# A nanobody against archaeal Spt4

The nanobody covered a surface of strands, loops and a short helical stretch on transcription elongation factor Spt4 from a Thermoprotei archaeon. Structures and binding outcomes here were all computed, never measured.

Target: MPRREPLSSFLACRRCKALFSVPQKSEEPIRCPYCGSTDVSDDWEGLVIIADVNSLIAQRLNIKRPGYYAIKVR

Starting nanobody: QVQLQESGGGLVQAGGSLRLSCAVSGITFSLSDFYWYRQAPGKQRELVAIILMGDVTRYADSAKGRFTISRDNTKNTVYLQMDNLKPEDTAVYYCNAIYVLTSYWGQGTQVTVSS

Numbering runs sequentially along each chain, without an antibody scheme. Initially, CDR3 lay on a hydrophobic patch of target L7, F10, W44 and L47, while CDR2 covered target P33, Y34 and P66 to Y68.

## CDR2, CDR3 and the hydrophobic patch

With L52W/L101F, the modelled complex seemed more tightly bound. In CDR2, W52 kept leucine's packing on target P33 and Y34 and added a hydrogen bond to the target S21 backbone. In CDR3, F101 lay against target F10, W44 and L47 but left L7 as the pose shifted. Either aromatic could have helped, and both were carried forward.

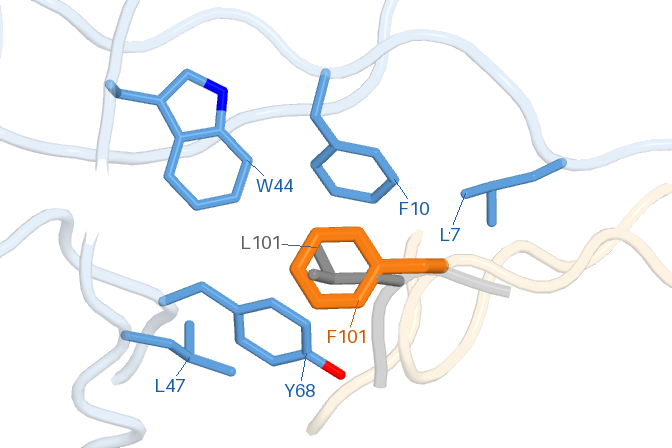
L101F beside target L7, F10, W44, L47 and Y68, with the old side chain gray, the new one orange and the target blue. Only one of the repeated predictions is pictured each time, with dashes for its possible hydrogen bonds; only those that persist from model to model count as bonds in the text.

In silico, F101H/S103N had lower affinity than the best design so far. N103 gained a backbone hydrogen bond with target E5, but H101 traded three hydrophobic partners for target L7 alone. The polar ring probably suited the patch less well.

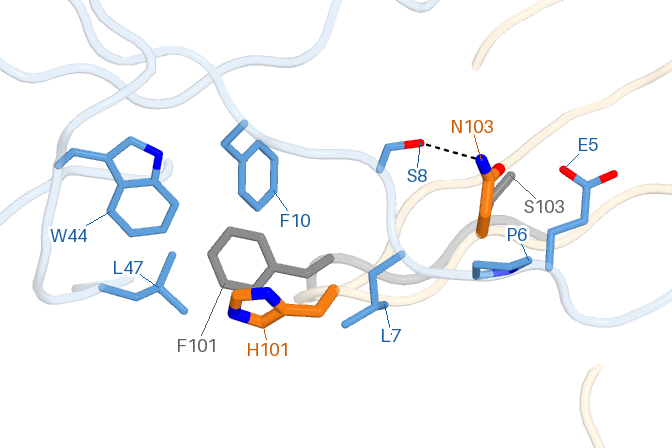
F101H/S103N with target E5, L7, F10, W44 and L47.

M53E/R58K/F101R gave a large predicted affinity loss. No reliable pose emerged, so the new contacts were unknown. Charges replaced F101 on the patch and M53 on target G67 and Y68, plausibly at a cost, while lysine replaced an arginine that had formed a salt bridge with target E28.

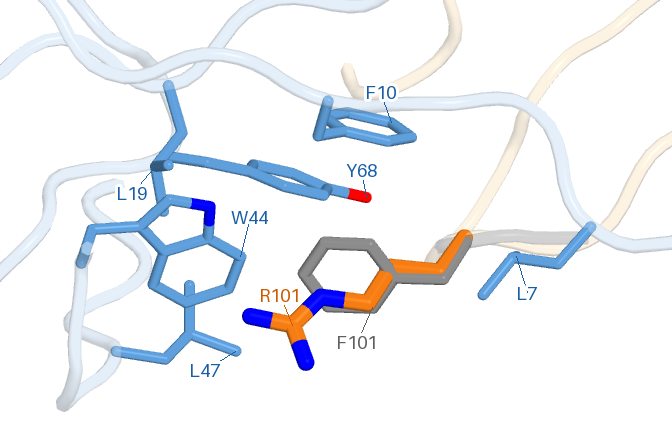
F101R laid onto the earlier design's pose, near target L7, F10, W44 and L47.

V100L/Y104W was predicted to favor binding. L100 retained the backbone hydrogen bond to target Y68, and W104 lay against target R4 as tyrosine had. These nearly unchanged CDR3 contacts did not explain the gain. Both swaps were kept.

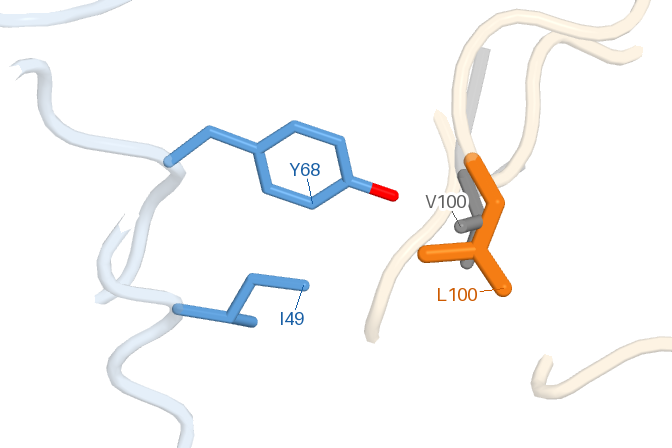
V100L near target I49 and Y68.

For V56P/I98Q/T102V, binding was expected to rise. P56 added target R65 to its packing on P33 and Y34. Q98 left target S8 but stayed on F10 and hydrogen-bonded to S21, apparently suiting this border between nonpolar and polar surface. V102 moved from target R4 to P2, and W52 now reached target F20. All three swaps were kept, their separate contributions unresolved.

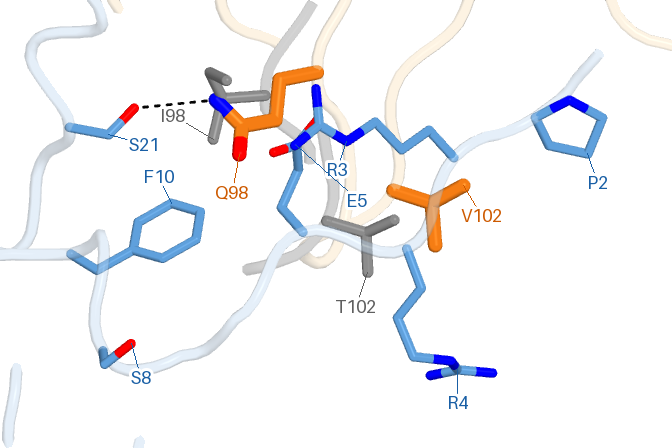
I98Q/T102V with target P2, R4, S8, F10 and S21.

With W52L/F101L, the modelled complex seemed far more loosely bound. Restoring both leucines shifted the pose. Position 52 lost target F20 and the hydrogen bond to S21, while L101 stayed on the patch but lost a backbone hydrogen bond with target E5. Hydrophobicity alone seemed insufficient for this pair.

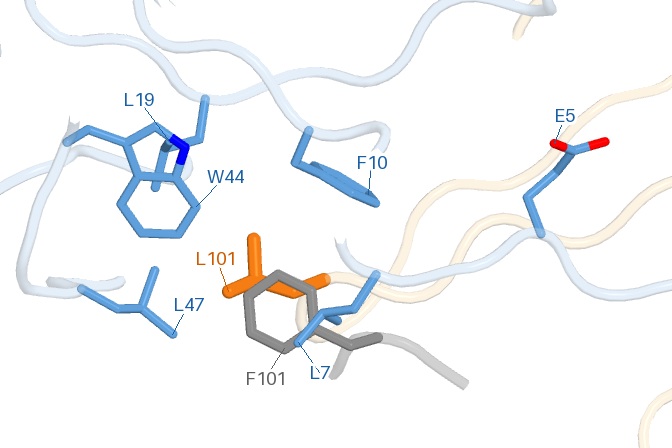
F101L with target E5, L7, F10, L19, W44 and L47.

## Loop edges and the target's N-terminus

In silico, affinity fell sharply with L31D/G54P. D31 in CDR1 kept the backbone hydrogen bond to target Y68 but put a charge against target I49. P54 packed on target P66, which glycine had only grazed. Charge burial or a constrained CDR2 backbone could have outweighed that packing.

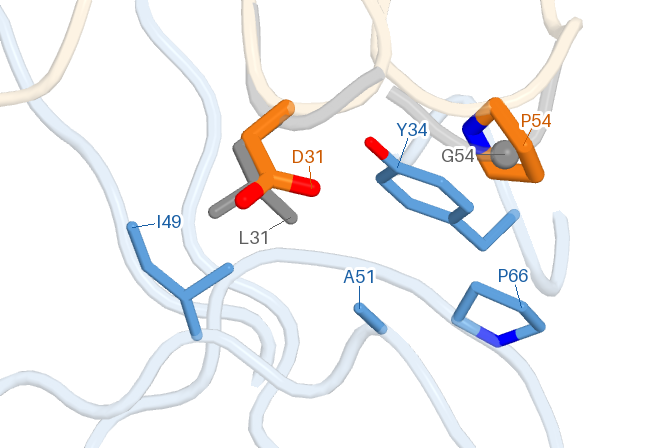
L31D/G54P with target Y34, I49, A51 and P66.

V102S/W104Y brought a predicted affinity loss. Y104 still rested on target P2, as W104 had, but S102 left it and only brushed target R3 to E5. Less nonpolar cover on that proline was a possible cause.

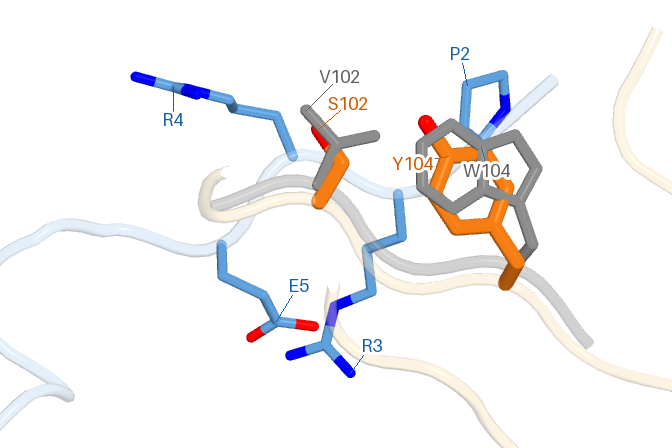
V102S/W104Y with target P2, R3, R4 and E5.

## The CDR2 turn and the patch

G54P/Y99H/F101V was predicted to be strongly unfavorable. P54 met target R65, and H99, like tyrosine, hardly reached target Y68. V101 kept target L7 and F10 but lost W44, L47 and the E5 hydrogen bond. Valine looked too short to span the patch, though P54 may have shared the blame.

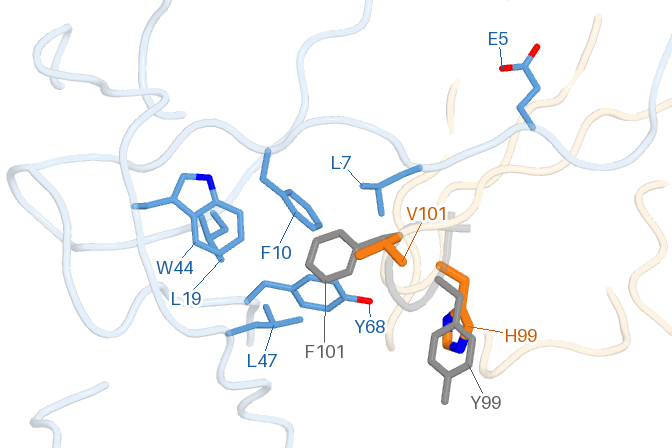
F101V/Y99H with target L7, F10, W44, L47 and Y68.

For W52M/P56Q/F101K, binding was expected to fall steeply. The complex had no dependable pose. Both rings that had packed on target P33 were gone, and lysine brought charge to the position facing the patch, any of which could have mattered.

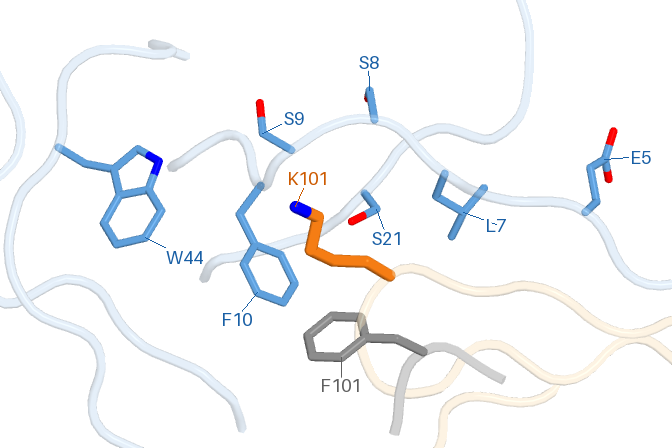
F101K near target E5, L7, F10 and W44.

With G54V/W104L, the modelled complex seemed much looser. V54 gained packing on target Y34 and R65, and L104 stayed on target P2. However, W52 lost target F20 and M53 lost target I49 and A51, suggesting that a branched residue at 54 disturbed its neighbors. The smaller side chain at 104 may also have contributed.

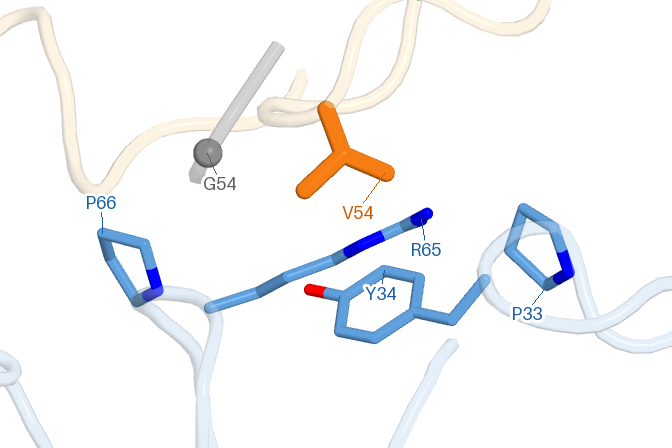
G54V with target P33, Y34, R65 and P66.

In silico, W52F/F101Y fell far below the best design so far in affinity. F52 still packed on target F20 and P33 but, lacking the indole NH, made no hydrogen bond to S21. Y101 lost target W44 and the E5 hydrogen bond, perhaps because its hydroxyl fitted poorly. Keeping both positions aromatic was not enough.

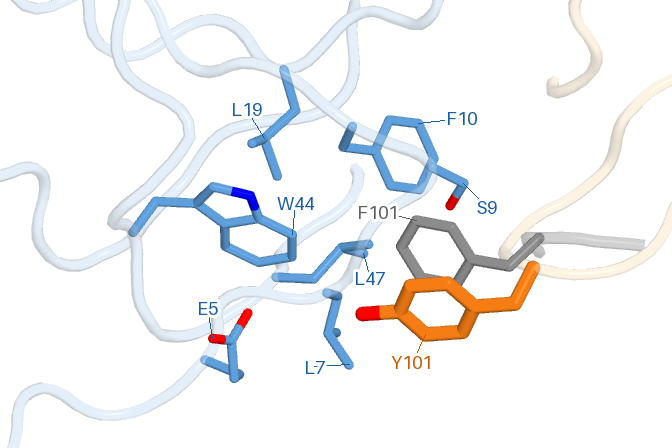
F101Y with target E5, L7, F10, W44 and L47.

## Around target P23 and P33

I50F/S103K led to a predicted affinity loss. F50 in CDR2 packed on target P23, which isoleucine had scarcely reached, but framework Y37 lost that contact. K103 kept the backbone hydrogen bond with target R3, yet lost serine's hydrogen bond to E5 and formed no salt bridge in return.

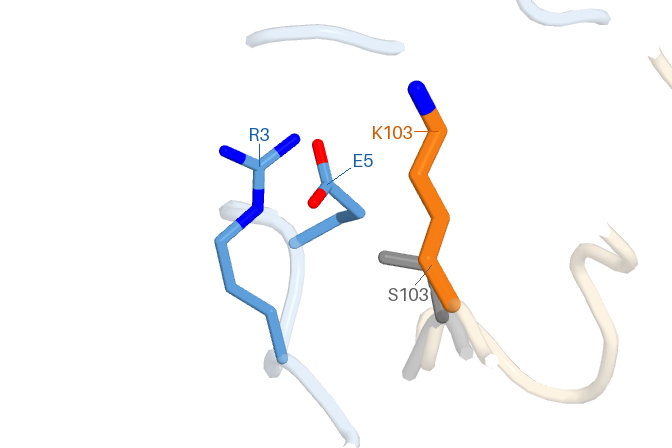
S103K with target R3 and E5.

I50L/R58S/Y99T was predicted to be very unfavorable. L50 also reached target P23 while Y37 lost it, hinting at competition for space. The short S58 gave up arginine's hydrogen bond to the target R31 backbone and found no stable partner. T99 remained peripheral, just brushing target F10.

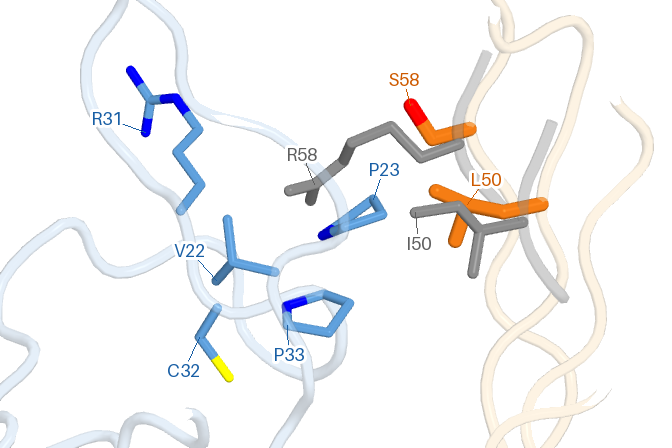
R58S/I50L with target V22, P23, R31, C32 and P33.

For W52L/P56N, a steep drop in binding was expected. No trustworthy pose was found even with F101 intact. This suggested that the two CDR2 rings, previously covering target F20, P33, Y34 and R65, together helped anchor the complex.

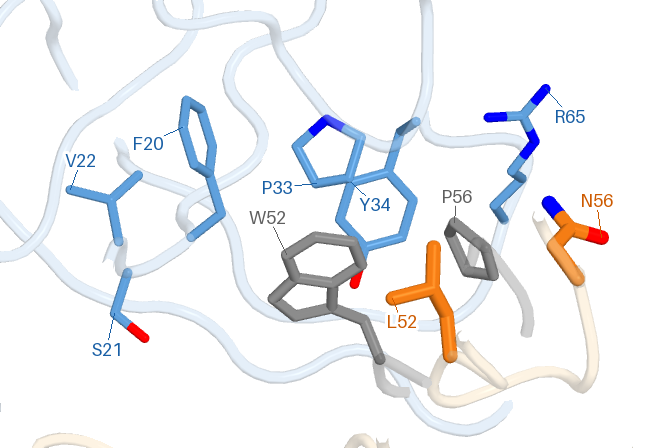
W52L/P56N near target F20, S21, P33, Y34 and R65.

With P56I/F101L, the modelled complex seemed more loosely bound. I56 kept target P33 and Y34 but lost R65. L101 gained target Y68 but lost W44 and the E5 hydrogen bond. The decline was milder than with W52L/F101L, consistent with W52 carrying part of the interface.

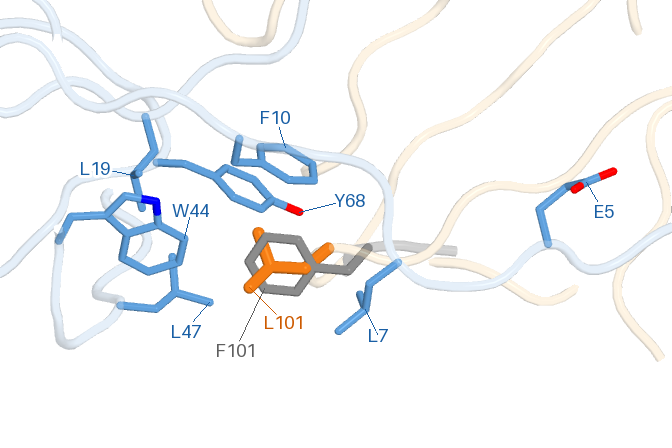
F101L with target E5, L7, F10, W44, L47 and Y68.

## What the Spt4 surface wants

The best design overall carried L52W/V56P/I98Q/V100L/L101F/T102V/Y104W. Its modelled interface was confident, and its predicted binding was far better than at the start.

Final nanobody: QVQLQESGGGLVQAGGSLRLSCAVSGITFSLSDFYWYRQAPGKQRELVAIIWMGDPTRYADSAKGRFTISRDNTKNTVYLQMDNLKPEDTAVYYCNAQYLFVSWWGQGTQVTVSS

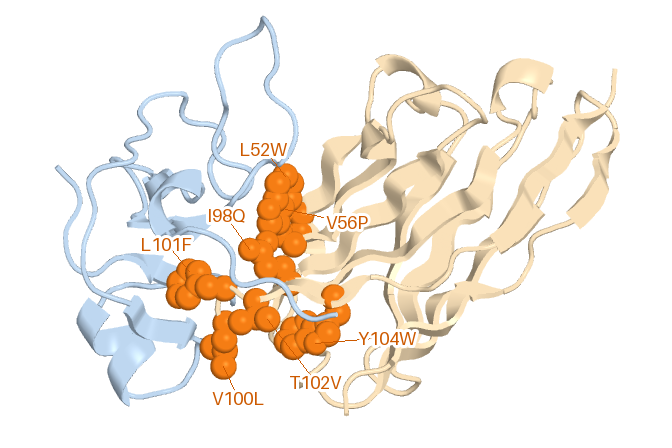
The whole final complex, with the target pale blue, the binder pale orange and side chains that differ from the start as orange spheres.

Because swaps always came in groups, individual preferences remain inferences. The predictions favored two aromatic anchors on the binder: phenylalanine at 101, spanning target L7, F10, W44 and L47, and tryptophan at 52, packing on target F20 and P33 while hydrogen-bonding to the S21 backbone.

Around these, they favored compact P56 and nonpolar M53 in CDR2, and L100, V102 and W104 in CDR3, the last two covering target P2. Binder Q98, S103 and R58 supplied hydrogen bonds to target S21, E5 and the R31 backbone, respectively.

The predictions disfavored designs with charged, polar or smaller side chains at binder position 101, any tested replacement for W52, or charge at 31 or 53. They also favored leaving G54 and I50 alone, since the extra contacts made by their replacements never came with a predicted gain.